Engineer: What is the target, and where is the site?

Analyst: It is a bacterial toxin of the BrnT family, possibly just one domain. The nanobody's site spans strands, loops and a helical stretch. All structures and binding effects here come from computation, not measurement.

Engineer: The target sequence is: MEFEWDDDKAENNLRRHGVSFEEASTVWNDYFNIELIDHKHSVNERRFFMIGESEKHRCLVILFTDREKKVRIISARELTPRERREYEYGDYE

The starting nanobody is: QVQLVESGGGLVQAGGSLRLSCAASGSGVFIAPMGWYRQAPGKQRDFLAVIKYDGRTNYADSVKGRFTISRDNAKNTAYLQMNSLKVEDTAVYYCAAVALNPLYELYWGQGTQVTVSS

Modelled complex:
Amino acid sequence: MEFEWDDDKAENNLRRHGVSFEEASTVWNDYFNIELIDHKHSVNERRFFMIGESEKHRCLVILFTDREKKVRIISARELTPRERREYEYGDYE
Amino acid sequence: QVQLVESGGGLVQAGGSLRLSCAASGSGVFIAPMGWYRQAPGKQRDFLAVIKYDGRTNYADSVKGRFTISRDNAKNTAYLQMNSLKVEDTAVYYCAAVALNPLYELYWGQGTQVTVSS
Repeated sequence: MEFEWDDDKAENNLRRHGVSFEEASTVWNDYFNIELIDHKHSVNERRFFMIGESEKHRCLVILFTDREKKVRIISARELTPRERREYEYGDYE
Repeated sequence: QVQLVESGGGLVQAGGSLRLSCAASGSGVFIAPMGWYRQAPGKQRDFLAVIKYDGRTNYADSVKGRFTISRDNAKNTAYLQMNSLKVEDTAVYYCAAVALNPLYELYWGQGTQVTVSS
């Protein structure tokens, strides 16, 4: 699996959320990860959430899109009970 | 809270087959991926297979072609069909499943013994 991202967004995400995009990419190695369609933000291109455990043993939620056989990471943060509630009211598939 | 109950283990001759079942129960939870691991005495717990809610699967190389994972979403049950069993497959087999409630949580069954005799 190949990953890409905007370096400035990765730096901002680390500062804001404490999660590097390098760590976020390791969630794809979690056999038990969950991929959900982000219907709310899939206007011009399909966007997805990945939920799973990182190599640092914390649960992350990662916003991403597919780009020509690459995964483009847009944001990443730890999953919290409040954010879980938002997904429950949103779009499970 | 989620409970996983394995069944279908036992004694089988080499070359034989077994089908394991794992029933997941829990009020108000979404059971997403389900999978199987095994642990032989003195060894680490090894991944075998996983099945996503939409039916996508992944297998460890050591069992690819011999083991098949499937699921019945209406029953929250996963199955592991094990064919062409070898003595090396002797282990305790554990079911695993993930639920979102409210956090991503991995749950384990208590295990079922599979013994393959030569």

Numbering is sequential along each chain, with no antibody scheme, and swaps are always in the binder. The opening round combines P33A, A96L and N101T. P33 rests on target F32 and I34, A96 meets F32, and N101 has no steady partner. What happens?

Analyst: The set is predicted to be harmful, so the start remains the parent. T101's backbone hydrogen-bonds to target Y89 and L96 meets F32, but A33 only grazes the target. Lost packing by binder L100 and L106 may contribute.

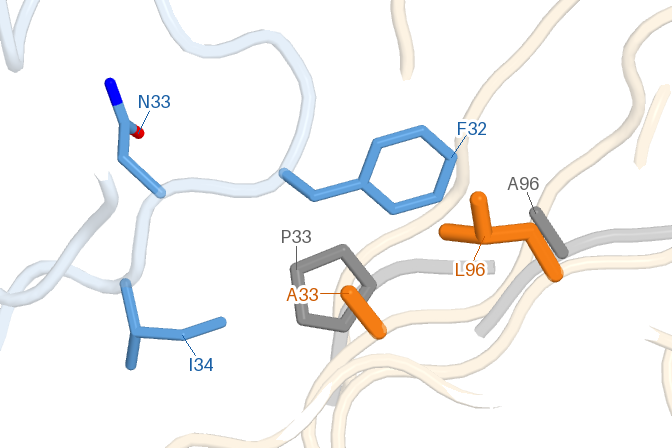
P33A and A96L beside target F32, N33 and I34, with old side chains gray, new ones orange and target residues blue. Each close-up shows one of several predicted models, with close polar atoms joined by dashes; the description keeps to bonds found in a majority of the models.

Engineer: What about F30G, in CDR1? F30 has no lasting target contact.

Analyst: The predicted effect is positive, making this the parent. G30 touches nothing either, but binder Y104 gains a backbone hydrogen bond to target R84, and E105 a salt bridge. Glycine's flexibility may help indirectly.

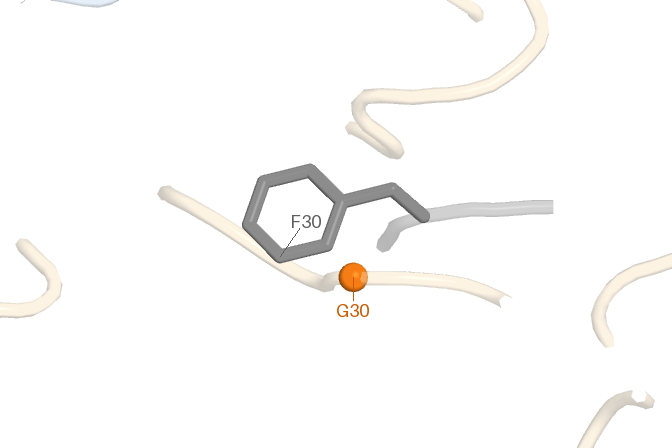
F30G, with no target residue close enough to draw.

Engineer: And L100F, in CDR3? The leucine lies against target I34 and Y89.

Analyst: It is predicted to be harmful and is dropped. The ring reaches target I34, I51, L79, R84 and E88, but binder A32, V98 and L103 lose contacts. It may crowd its neighbours.

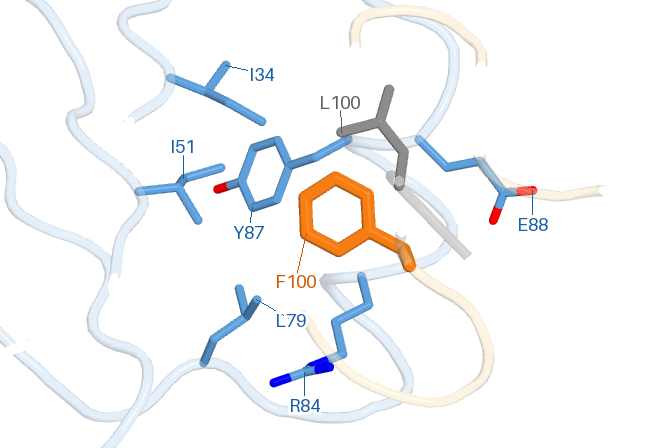
L100F near target I34, I51, L79 and R84, with the old binder laid onto the new pose.

Engineer: K52, in CDR2, hydrogen-bonds to target N33, including its backbone. How does K52L fare?

Analyst: The predicted effect is strongly negative, and no reliable pose emerges. Leucine's side chain cannot donate hydrogen bonds, so this polar anchor probably matters.

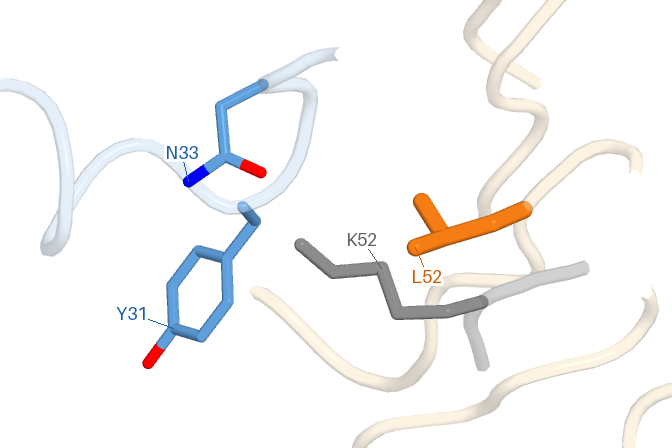
K52L beside target Y31 and N33.

Engineer: Next come P33D, R56S and N58E. P33 touches target F32 and I34, R56 salt-bridges E35, and N58 leans on Y31.

Analyst: Together they are predicted to be very harmful, leaving the pose uncertain. Putting acids against nonpolar groups while removing a salt bridge could explain it, though the causes are inseparable.

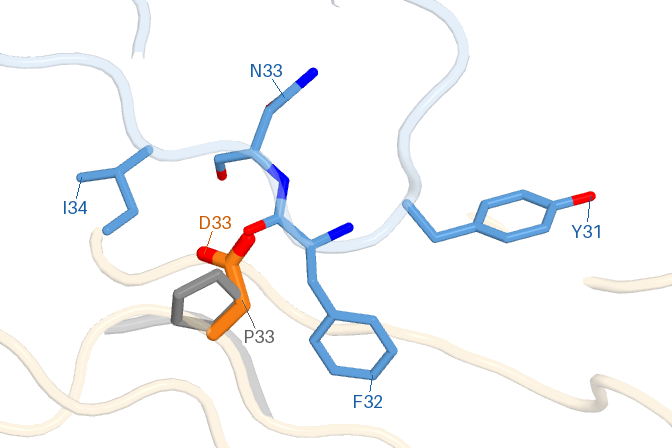
P33D near target Y31, F32, N33 and I34, with the variant laid onto the parent's pose.

Engineer: What of A96N, L103Y and Y104F? A96 meets target F32, and L103 touches I51, L79 and Y87. Y104 hydrogen-bonds to D30 and lies against I34, I51, G52 and C59. Both L103 and Y104 bond to R84 through their backbones.

Analyst: The predicted effect is sharply negative, with no dependable pose. Binder F104 lacks the hydroxyl for target D30, Y103 adds bulk, and N96 brings polarity to a hydrophobic patch. Any could be responsible.

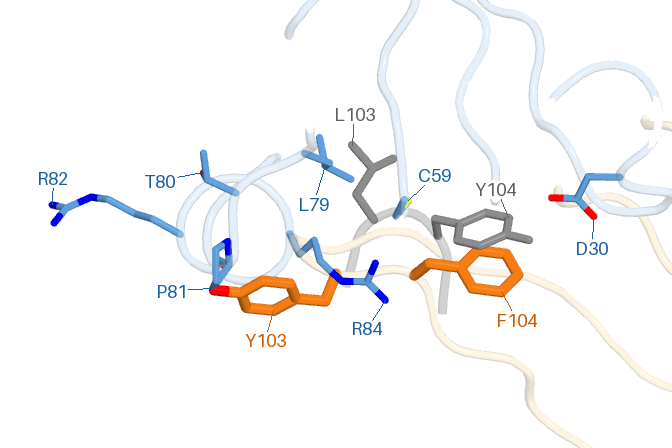
Y104F and L103Y near target D30, C59, L79 and R84, with the variant laid onto the parent's pose.

Engineer: Suppose P33A and L100F come together. P33 contacts target F32 and I34, while L100 contacts I34 and Y89.

Analyst: The pair is predicted to be helpful and joins the parent. A33 keeps target F32, Y104 gains it, and F100 settles against Y87. Since L100F alone lost, P33A makes the difference here, perhaps by letting the loops accommodate the ring differently.

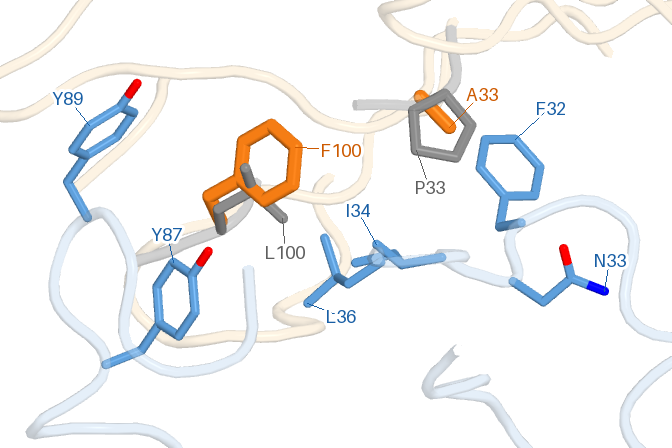
L100F and P33A with target F32, I34, Y87 and Y89.

Engineer: How about A32N with R56D? Binder A32 touches target I34, and R56 pairs with E35.

Analyst: The predicted effect is negative, so neither stays. N32 still touches target I34, but D56 finds no partner. Replacing attraction to E35 with a like charge is a plausible cost.

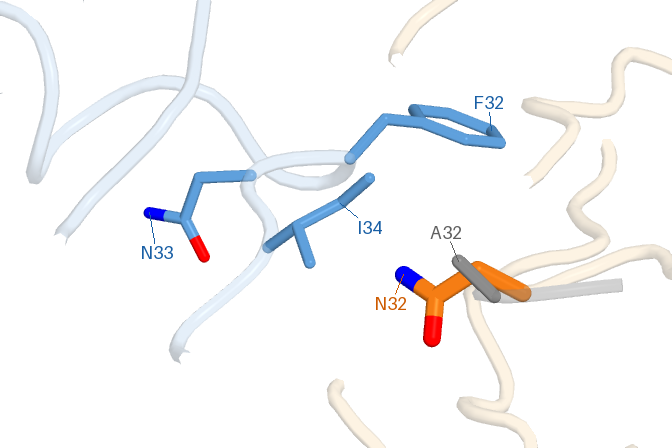
A32N beside target F32, N33 and I34.

Engineer: P102 rests on target R84, and E105 salt-bridges it. What do P102W and E105K do?

Analyst: They are predicted to be harmful. The pose moves, W102 lands on target F49 and V61, and K105 loses the bridge. Binder L103 also lets go of target I51, L79 and its backbone pairing with R84. Added bulk and reversed charge may both unseat the loop.

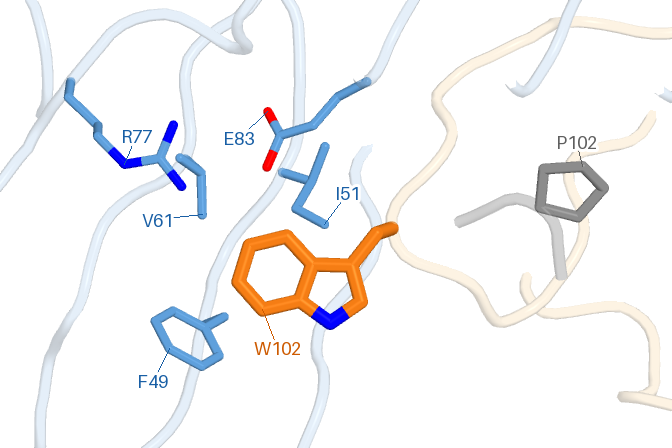
P102W near target F49, I51 and V61, with the old binder laid onto the new pose.

Engineer: And A96L alone, where alanine touches target F32?

Analyst: It is predicted to be harmless, without real gain, so the parent stands. L96 keeps target F32, and binder F47 gains that contact as Y104 loses it, apparently an even trade.

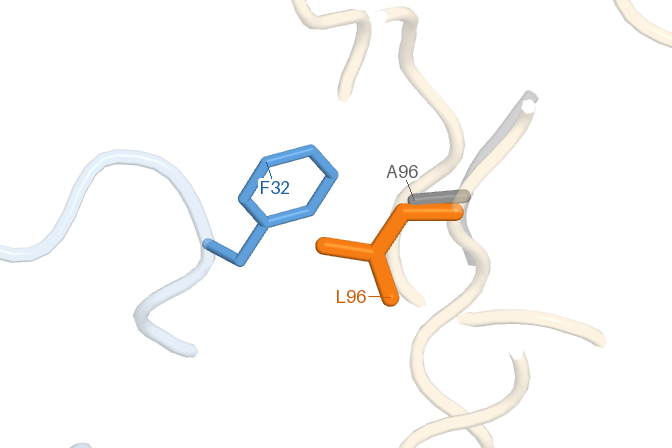
A96L beside target F32.

Engineer: V98 sits against target F32 and I34. Does V98M matter?

Analyst: The predicted effect is about neutral, and it is not kept. Methionine holds both contacts, suggesting room for another nonpolar shape. Gains elsewhere may offset the loss of binder E105's salt bridge.

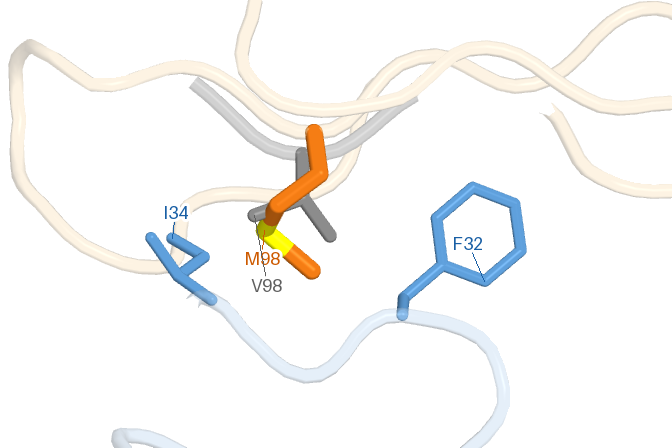
V98M with target F32 and I34.

Engineer: Consider G35V, P102V and Y104W. G35 skims target F32, and P102 touches R84. Y104 bonds to D30 and R84 while nestling among F32, I34, I51, G52, E53 and C59.

Analyst: This round is predicted to be very harmful, and no pose is trustworthy. Valine may crowd binder position 35 or loosen the loop at 102, while tryptophan lacks tyrosine's hydroxyl.

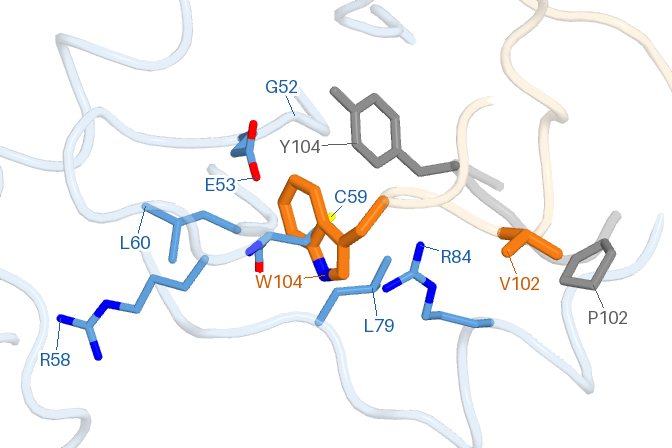
Y104W and P102V near target G52, E53, C59 and R84, with the variant laid onto the parent's pose.

Engineer: What if F100, lying on target Y87, takes the swap F100R?

Analyst: The predicted effect is negative. Arginine meets target Y92 instead and forms no salt bridge. An uncharged ring probably suits this aromatic surface better.

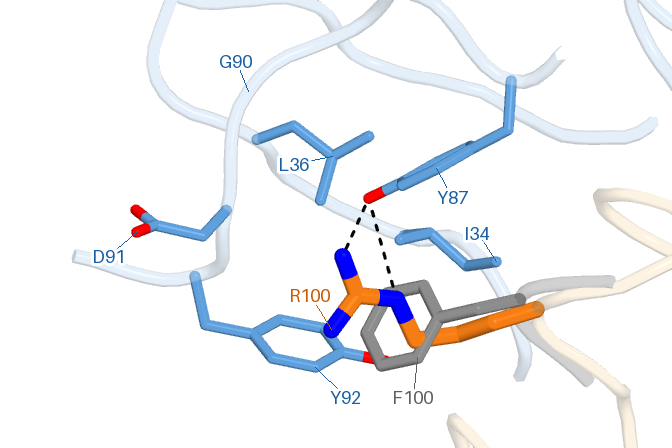
F100R near target I34, Y87 and Y92.

Engineer: Now V50E and A99L. V50 contacts target Y31 and F32, and A99 just brushes I34.

Analyst: They are predicted to be severely harmful, with no credible pose. Burying glutamate against those rings is likely costly, though leucine could also disturb CDR3.

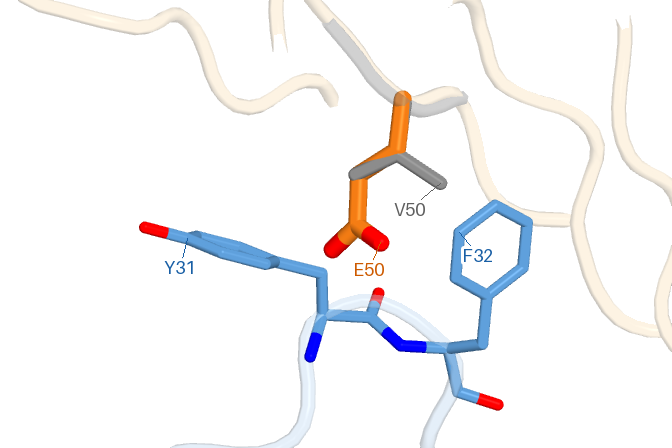
V50E beside target Y31 and F32, with the variant laid onto the parent's pose.

Engineer: What about A96L, N101T and L106K? A96 meets target F32, N101 grazes R84, R85 and Y87, and L106 has no steady contact.

Analyst: The predicted effect is positive, and all three enter the parent. L96 keeps target F32, T101 hydrogen-bonds to Y87's backbone, and K106 salt-bridges E53. A96L alone was neutral, so the polar additions probably help, though N101T also appeared in the losing opening round.

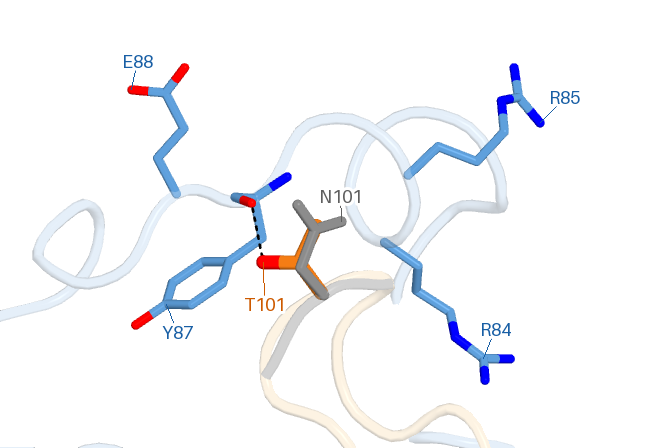
N101T with target R84, R85, Y87 and E88.

Engineer: Take A32K, Y104W and K106R. Binder A32 touches target I34, Y104 bonds to D30 from its pocket around I51 and C59, and K106 pairs with E53.

Analyst: The combination is predicted to be very harmful. K32 still meets target I34, but W104 loses the D30 bond, and R106 switches from E53 to D30. Binder T101's bond also disappears. The larger ring may disrupt this network, but it is not tested alone.

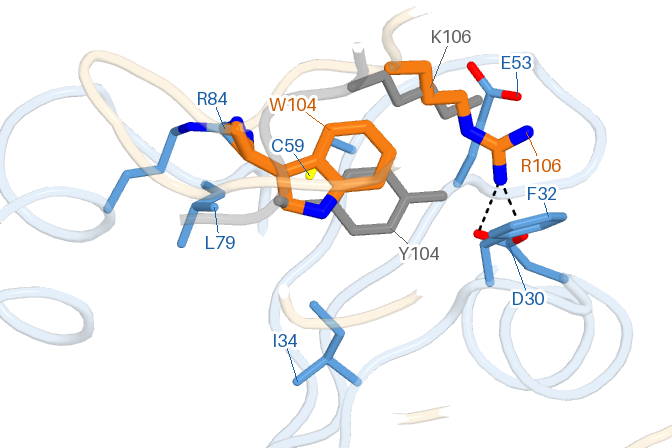
Y104W and K106R near target D30, E53, C59 and R84.

Engineer: And L96A, T101P and E105Q? L96 touches target F32, T101 bonds to Y87's backbone, and E105 pairs with R84.

Analyst: The predicted effect is negative, so the parent stays. A96 retains target F32, P101 merely rests on E88, and Q105 has no partner. Losing the hydrogen bond and salt bridge probably outweighs the new packing.

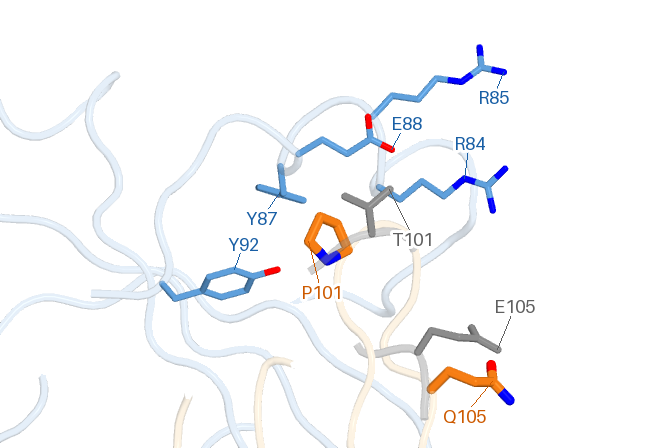
T101P and E105Q near target R84, Y87 and E88.

Engineer: Which design comes out best?

Analyst: The one carrying F30G, P33A, A96L, L100F, N101T and L106K. It is predicted to bind far better than the start, with a confidently modelled interface. Its sequence is: QVQLVESGGGLVQAGGSLRLSCAASGSGVGIAAMGWYRQAPGKQRDFLAVIKYDGRTNYADSVKGRFTISRDNAKNTAYLQMNSLKVEDTAVYYCLAVAFTPLYEKYWGQGTQVTVSS

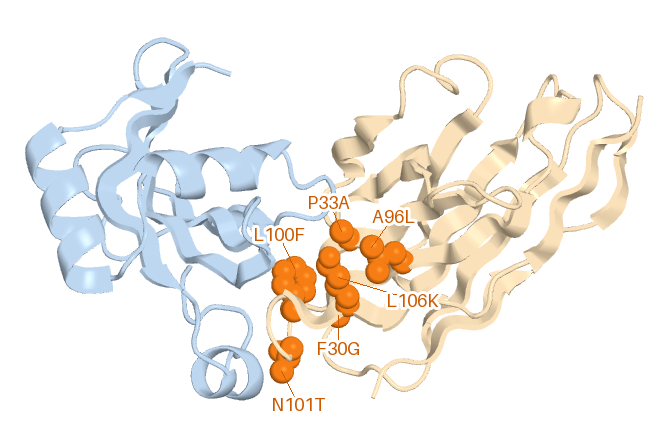
The final complex, with the target pale blue, the binder pale orange and changed side chains as orange spheres.

Engineer: So what does this target want?

Analyst: The predictions favor nonpolar and aromatic cover for target Y31, F32 and I34, from binder Y37, F47, V50, L96 and V98. They favor glycine at binder position 30, and A33 paired with F100. Binder L103 fills the surface around target I51 and L79, while Y104 combines ring packing with a hydrogen bond to D30.

Around that core, they favor matched polar partners: binder K52 with target N33, R56 with E35, T101 with Y87's backbone, E105 with R84, and K106 with E53. They disfavor removing K52's hydrogen bonding or putting arginine at 100. With less certainty, because those swaps came in groups, they also argue against acids beside target F32, reversed salt-bridge charges and replacing Y104.